Student: The target is a reverse transcriptase zinc-binding domain-containing protein from Ixodidae: MRRDNVFRPVCAGGLGLVHLFIKQLVSRFFYFRDCAHPLLRTFVQVNFADVLPSLVVSTYFASPPYLQGFMREVYESVRFLTARFSHDYLFSISRKELYNDLLDMLFPAPLYRSLYIGLSGHDVLVRVKKMPISPISKTFFYKVHTETLPVKAWLSTRGIFVSSINCRLCDVPETIEHCFISCKDAILFWDVLQRAFKKQLDLNPHSIRYLVPPKSNAMPVDMLLLMGMHSLWKTRMLDRHAEPMVSSRSHFVQMTVQLKDFYEQLQFQPDWYPQFMESTALIPF

The starting design is an 85-residue minibinder: MSREEKVLKFAIEIFGSDEITPEEYQQASDLYDKLLTVEEAKSKEELREVVKELREEAKKAEEEGNEFPADLAELLANYIEKKLQ

Here is the predicted structure of the unmutated complex.
């Protein structure tokens, strides 16, 4: 038996052993979240005063605190979880559910879960890993999620020379939010997709970073968002490097060919698949 | 003894170390001020209830494998109990 299968729950083909690393993460996080005693809560608040309101949503997380011992373990546990889960998820989740989701993240279920595409849980990194898209597309998303995508504003803060931090089309700073939400090209592209799929997409800084999970058996809006964002980014990079242009629409349609190749090999397709493929045929040139 | 000396002694007890960082000193300082506020605002009976609450929190934290907050809760309870004598 593979070592990673020893820690799986019995229902997922494992031996159900408790993973001590995951148990510690969970205990430290729930102490942070649920400590209510005024004196003990004051101690926690002082240790994390500058980070408590912004742990999940802040982009200015400057440097690790100079923490030692237990407080460092709490900090690292919270940092680990906020890198992977949304704020809303973390503040509503039970201890047992978080333990199982972390177990799934670190020790993915055996082969039969590879057929479970678009129905992954709340961990965005697990959901993206399971998507039937290229490794290049997954790497792109990880950079959006971790805010390390080399937009001009980011390059400037890293000391890399840019002649302007502005988007070429809109003459405002090129940020992740601008590239995928407020840019004129992004607005037009998303309008085309929303009309083709007959679906309103939730386009805000949270949704592009965490890819809100679809409802059970529903259209995989998380994958659609990722594919669209990658297509916008590809076009922007071709323009930045003066390379032969491929439109965002054309790139998106090319990505759907990969989806077709994957799903047509399966014995069963998800209920949403026929409608998805019909909608991609409606995308105008 | 000055406030600064009292806070440093409190920090040494909390962290179990005679090498206290500026961050650790600030943590102890804020907790020390909160503890004084609680002691001034509450009757002896109310302070006995705070001691009971802290010991319950210590037991819960120990059962969950959170050893440092268990020890901290016991330390705070002992400190308040000394003030009640």
């Amino acid at each position: 038996m593979r070592r990673d299968n020893v820690f799986r729950p019995v229902c997922a083909g494992g031996l159900g052993l408790v993973h001590l690393f995951i148990k510690q993460l969970v205990s430290r996080f729930f102490y942070f979240r649920d400590c209510a005693h005024p004196l003990l809560r004051t101690f926690v608040q002082v240790n994390f005063a500058d980070v408590l309101p912004s742990l999940v949503v802040s982009t200015y997380f400057a440097s690790p605190p100079y923490l030692q011992g237990f407080m460092r373990e709490v900090y690292e546990s919270v940092r680990f979880l906020t890198a992977r889960f949304s704020h809303d998820y973390l503040f509503s989740i039970s201890r047992k559910e978080l333990y199982n989701d972390l177990l799934d993240m670190l020790f993915p279920a055996p082969l039969y879960r590879s057929l479970y595409i678009g129905l992954s849980g709340h961990d965005v990194l697990v959901r993206v890993k399971k998507m039937p898209i290229s490794p290049i597309s997954k790497t792109f998303f990880y950079k959006v999620h971790t805010e390390t995508l080399p937009v001009k504003a980011w390059l400037s803060t890293r000391g890399i020379f840019v002649s302007s931090i502005n988007c070429r089309l809109c003459d405002v700073p090129e940020t992740i939010e601008h590239c995928f939400i407020s840019c004129k090209d992004a607005i037009l592209f998303w309008d085309v997709l929303q009309r083709a799929f007959k679906k309103q997409l939730d386009l805000n800084p949270h949704s592009i970073r965490y890819l809100v999970p679809p409802k059970s058996n529903a259209m995989p809006v998380d994958m659609l968002l990722l594919m669209g964002m990658h297509s916008l980014w590809k076009t922007r990079m071709l323009d930045r490097h003066a390379e032969p242009m491929v439109s965002s629409r054309s790139h998106f349609v090319q990505m759907t060919v990969q989806l077709k190749d994957f799903y047509e090999q399966l014995q069963f397709q998800p209920d949403w698949y026929p409608q998805f493929m019909e909608s991609t045929a409606l995308i105008p040139f | 003894m000055s406030r600064e000396e009292k806070v440093l002694k409190f920090a040494i007890e909390i962290f179990g170390s005679d090498e206290i960082t500026p961050e650790e000193y600030q943590q102890a300082s804020d907790l020390y001020d909160k503890l004084l506020t609680v002691e001034e605002a509450k009757s002896k009976e109310e302070l006995r209830e705070v001691v009971k609450e802290l010991r319950e929190e210590a037991k819960k934290a120990e059962e969950e494998g959170n050893e440092f907050p268990a020890d901290l809760a016991e330390l705070l309870a002992n400190y308040i109990e000394k003030k009640l004598q």

How does it sit?

Tutor: All the complexes here are modelled, so structures and outcomes alike are predictions rather than measurements. Binder I14, F15, L31, F68 and L72 surround target F43, while binder L54 and E57 rest against target H37 and L40. The binder's G65–N66 loop hydrogen-bonds to target S27 and R28, and its second helix runs past target T42, V46, N47 and Y66.

Student: In that helix, E23 touches target Y66 and Q26 has no steady contact. Is complex formation favoured or disfavoured by E23F with Q26K?

Tutor: Favoured, by prediction, so this mutant becomes the running best. F23 lies against target N47, F48, Y66 and L67, and K26 hydrogen-bonds to target N47. A ring probably suits this largely hydrophobic patch better than a carboxylate, though either mutation could contribute.

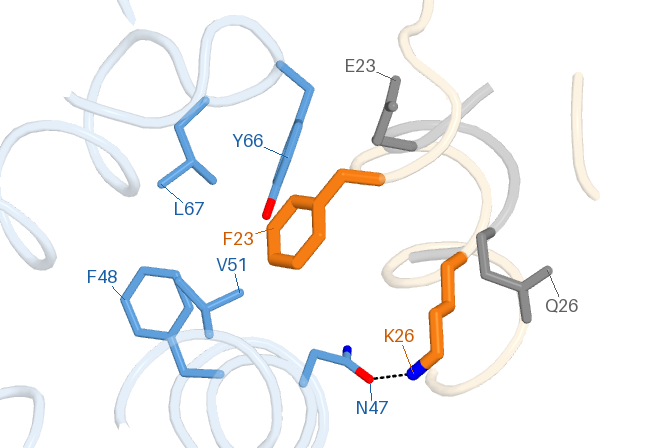
E23F and Q26K near target N47, F48, Y66 and L67, with old side chains gray, new ones orange and target residues blue. Dashes in these pictures mark polar contacts in a single prediction; only those that persist from model to model count as bonds in the text.

Student: Binder F23 occupies that patch, and L72 touches target L40 and F43. Is the F23W, L72F mutant worse at binding than the running best?

Tutor: Yes, it is predicted to be far worse. No reliable placement emerges; perhaps one or both larger side chains crowd the interface.

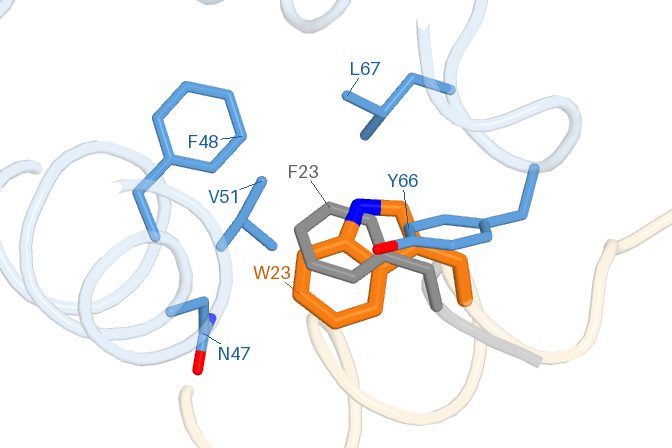
F23W, overlaid on the earlier pose, near target N47, Y66 and L67.

Student: Binder D30 grazes target T42 and N47, and L35 touches target L39. Does the D30T, L35Y mutant bind less well?

Tutor: Yes, much less well in the model. T30 meets target V46, but Y35 hardly reaches target L39, and binder F23 loses target L67. Tyrosine may fit less neatly than leucine.

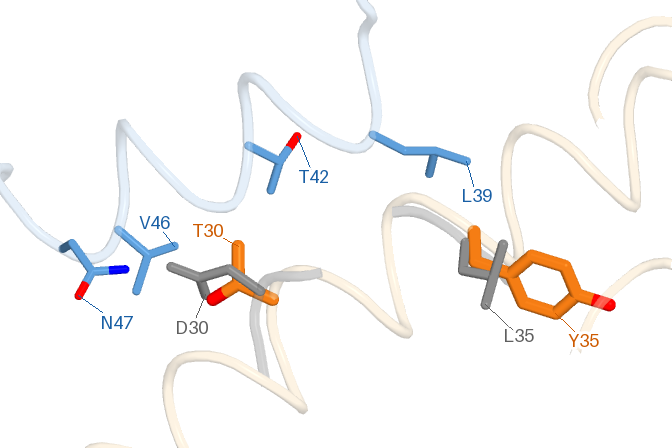
D30T and L35Y near target L39, T42 and V46.

Student: Binder K26 and E53 hydrogen-bond to target N47 and H37 respectively, E57 touches target H37 and L40, and E64 brushes target S27 and R95. Are K26N, E53D, E57S and E64R worth it?

Tutor: Probably not; binding is predicted to fall steeply. The pose is uncertain, but shorter side chains may miss their partners, and arginine could repel target R95.

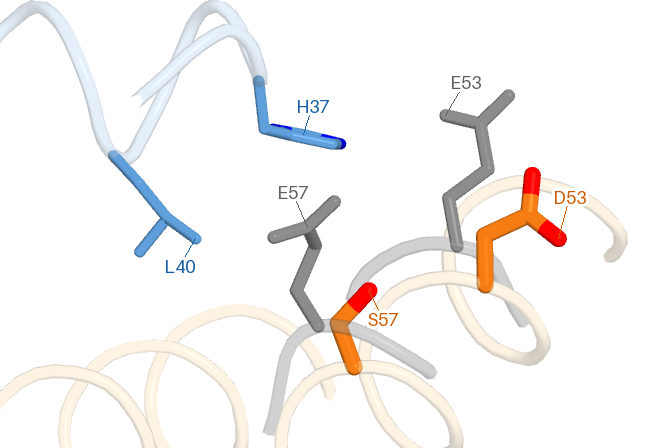
E57S and E53D, overlaid on the earlier pose, near target H37 and L40.

Student: Binder K34 touches target L39, and F68 touches target R3, D4, F43 and F70. Do K34I and F68N favour or disfavour the complex?

Tutor: They strongly disfavour it, as computed, leaving no dependable pose. Losing the ring between two target phenylalanines is a plausible cause.

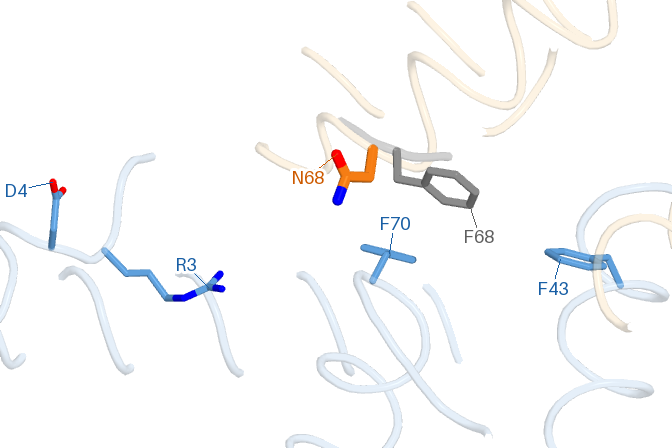
F68N near target R3, D4, F43 and F70.

Student: Binder E57 meets target H37 and L40, while N66 hydrogen-bonds to target S27 and R28 and touches target Y31 and F70. Is the E57D, N66V mutant a worse binder?

Tutor: Yes, far worse by prediction, with its placement unresolved. Valine's side chain cannot form those hydrogen bonds, which may contribute.

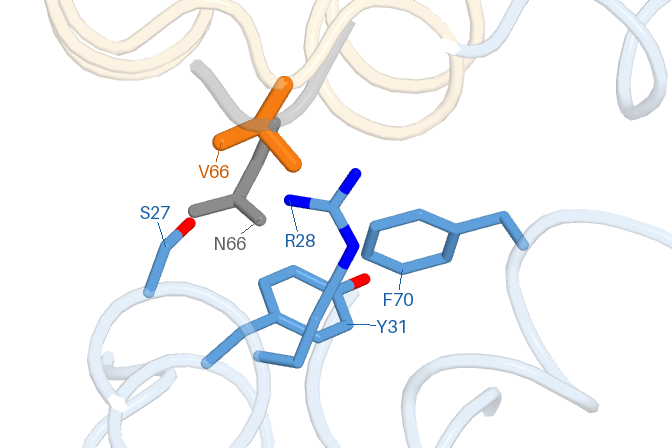
N66V near target S27, R28, Y31 and F70.

Student: Binder F23 holds its patch, K26 bonds to target N47, and D71 grazes target R3. Binder E24 pairs with target R2 and Q68, near the like-charged target D4. Does the F23E, E24Q, K26Q, D71R mutant bind less well?

Tutor: Yes, modelled binding is weaker. E23 keeps only target Y66, and the other three make no steady contact. Undoing the first mutant probably accounts for some of the loss.

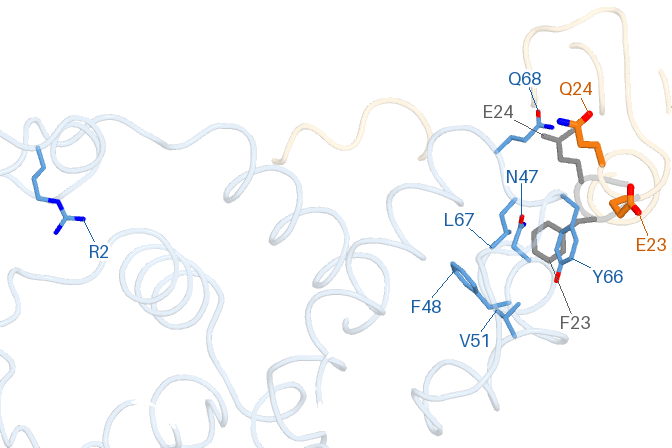
F23E and E24Q near target R2, Y66, L67 and Q68.

Student: Binder F15 touches target F43 and shares a backbone hydrogen bond with target R3. Binder Q27 touches target F43 and N47, bonding to the former's backbone. Are F15Y and Q27E worthwhile?

Tutor: Probably not; a drop is expected. Both still touch target F43, and E27 meets target V46 and bonds to target N47, but binder F23 loses target L67. A charge may be unwelcome beside these hydrophobic residues.

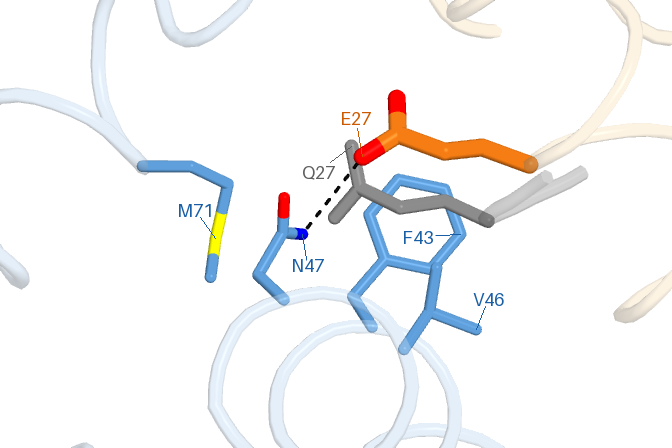
Q27E near target F43, V46 and N47.

Student: Binder Q27 has those same contacts, and P69 rests on target Y31 and F70. Is complex formation favoured or disfavoured by Q27S with P69A?

Tutor: Favoured in the model, making this the running best. Binder S27 only skims target F43, V46 and N47, A69 keeps proline's partners, and binder D30 now meets target V46. Smaller residues may let the helices settle better, though neither mutation is tested alone.

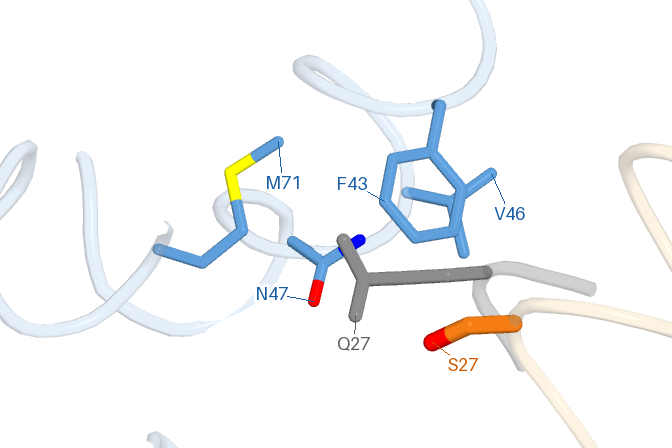
Q27S near target F43, V46 and N47.

Student: Binder F23 now touches target N47, Y66 and L67, and K34 touches target L39 and T42. Binder G65 bonds through its backbone to target R28; E24 has no steady partner. Is the F23I, E24D, K34S, G65E mutant worse?

Tutor: Yes, predicted binding is far worse. No trustworthy pose results, but losing the ring or glycine's flexibility could be responsible.

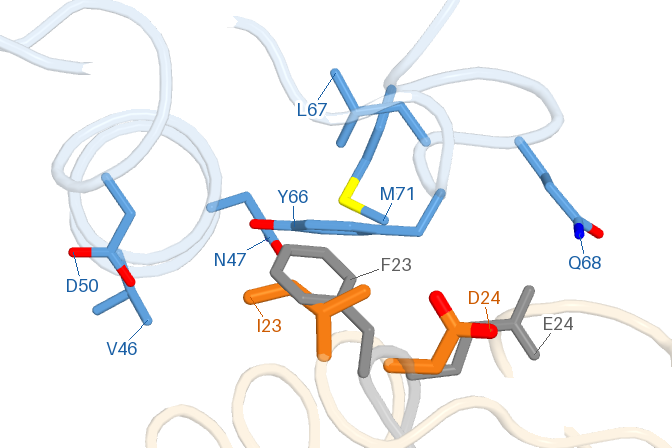
F23I and E24D near target N47, Y66, L67 and Q68.

Student: Binder S17 lacks steady contacts, F23 holds its patch, V50 grazes target H37 and L39, and A69 touches target Y31 and F70. Does the S17D, F23L, V50Q, A69Y mutant bind less well?

Tutor: Yes, much less well by computation, with no clear docking position. Tyrosine may be too bulky at 69, and leucine a poor substitute for the ring.

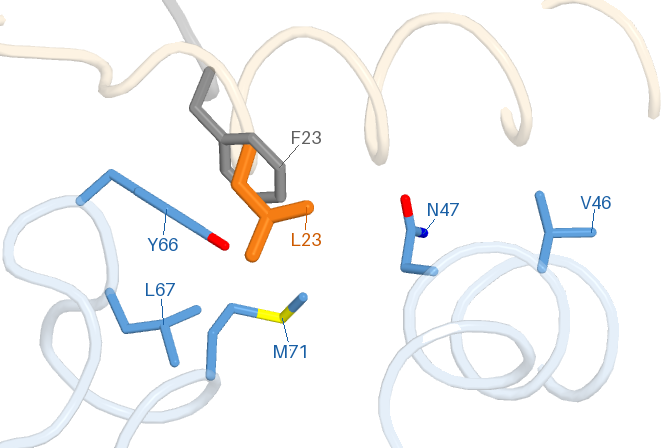
F23L near target N47, Y66 and L67.

Student: Binder F15, L31 and L72 touch target F43, L72 also meets target L40, and E19 has no steady partner. Are F15L, E19V, L31Q and L72H worth it?

Tutor: Probably not; a large fall is predicted. The arrangement is uncertain, but polar residues at 31 and 72 likely spoil the hydrophobic enclosure of target F43.

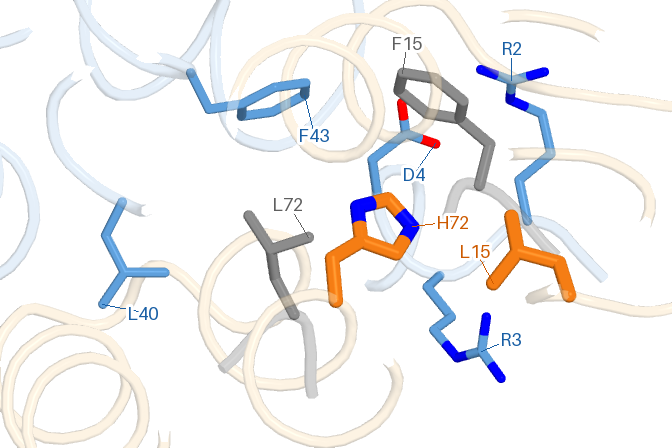
L72H and F15L, overlaid on the earlier pose, near target L40 and F43.

Student: Binder F15 touches target F43, D30 touches target V46, and D18 and E24 lack steady contacts. Do F15Y, D18P, E24Q and D30A favour or disfavour the complex?

Tutor: They are predicted to favour it, and all join the running best. Y15 and A30 keep those partners, P18 has none, Q24 brushes target Q68, and binder I14 regains target F43. Alanine may suit target V46 better than aspartate does, but the contacts don't single out a cause.

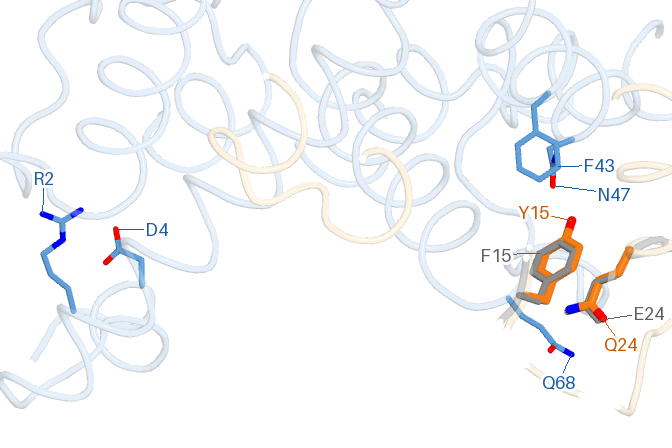
F15Y and E24Q near target F43 and Q68.

Student: Binder F23 touches target N47, Y66 and L67, and L54 touches target H37 and L40. Is the F23M, L54F mutant worse than the running best?

Tutor: Yes, it is computed to be worse. F54 adds target L39, but M23 keeps only target Y66, and binder I14 and L31 lose target F43. Methionine seems to cover the patch less well.

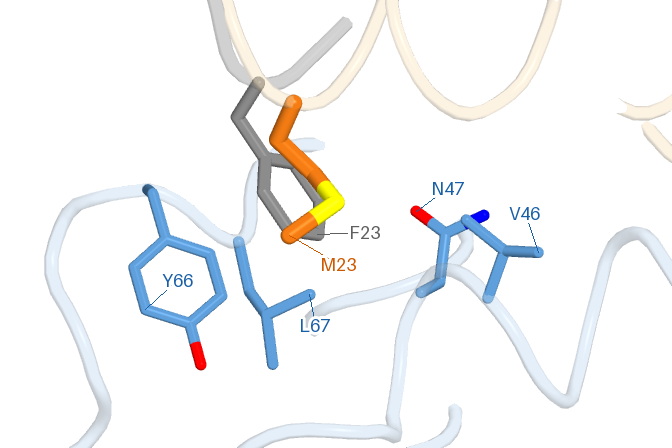
F23M near target N47, Y66 and L67.

Student: Binder S27 now rests on target F43, and E39 has no steady contact. Does the S27Q, E39M mutant bind less well?

Tutor: Yes, less well by prediction. Q27 hydrogen-bonds to the target backbone at V46 and N47, while M39 finds no partner. A small residue at 27 may matter more than extra bonds, although E39M could contribute.

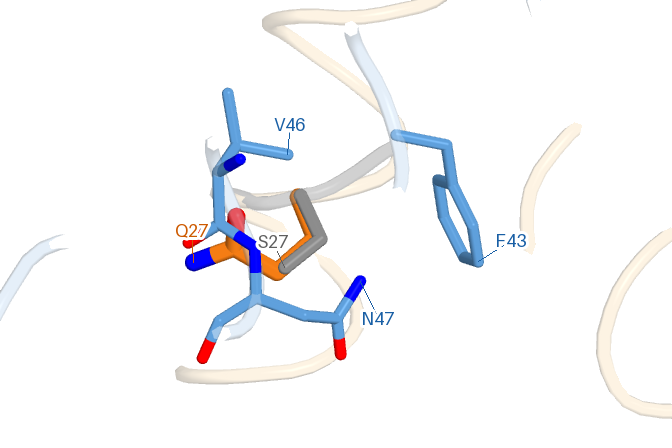
S27Q near target F43, V46 and N47.

Student: Binder K34 lies against target L39 and T42, and G65 bonds to target R28. Are K34W and G65F worth making?

Tutor: Probably not; binding is expected to fall. Those contacts survive and W34 adds a hydrogen bond to target T42, but binder I14 loses target F43 and binder L35 loses target L39. The bulk may displace neighbours or strain the loop.

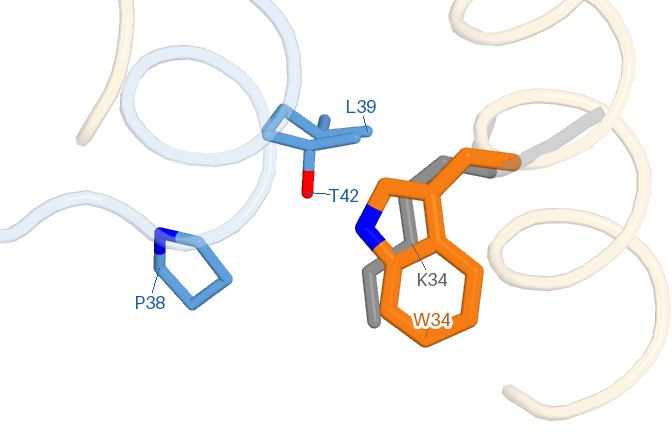
K34W near target P38, L39 and T42.

Student: Binder Y15 touches target F43, and A69 touches target Y31 and F70. Is complex formation favoured or disfavoured by Y15Q with A69V?

Tutor: Strongly disfavoured in the model. V69 keeps both partners, but Q15 has no steady contact, suggesting the missing ring matters. Valine may also sit poorly in the helix.

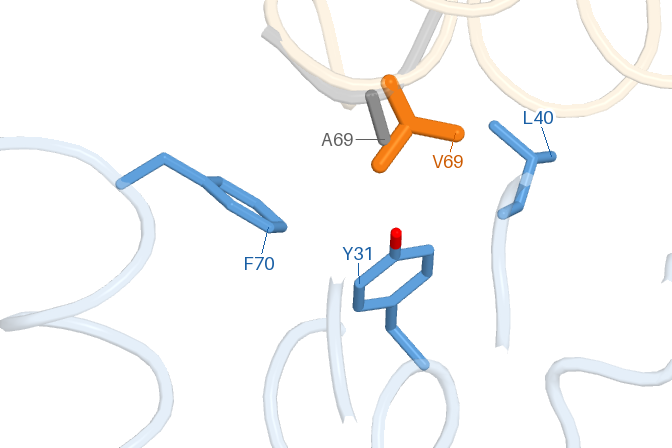
A69V near target Y31, L40 and F70.

Student: Which design comes out best overall?

Tutor: The one carrying F15Y, D18P, E23F, E24Q, Q26K, Q27S, D30A and P69A: MSREEKVLKFAIEIYGSPEITPFQYKSASALYDKLLTVEEAKSKEELREVVKELREEAKKAEEEGNEFAADLAELLANYIEKKLQ

It is predicted to bind far better than the start, with a confidently modelled interface.

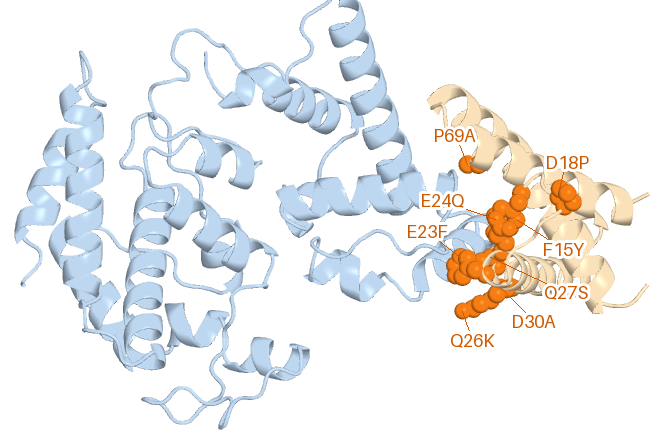
The final complex, with the target pale blue, the binder pale orange and side chains that differ from the start as orange spheres.

Student: What does this target want from a binder?

Tutor: The predictions favour a hydrophobic enclosure of target F43, built from binder I14, L31, F68, L72 and an aromatic residue at 15. They favour phenylalanine at binder 23 against target Y66 and L67, and small residues at binder 27, 30 and 69. The best design also covers target L39 and L40 with binder L35 and L54, keeps binder E53 and E57 beside target H37, and retains the G65–N66 hydrogen bonds to target S27 and R28.

They argue against polar replacements in that enclosure, exchanging F23, and added bulk at binder 34, 35, 65 or 69. Since every mutant combines mutations, each single-position preference remains an inference.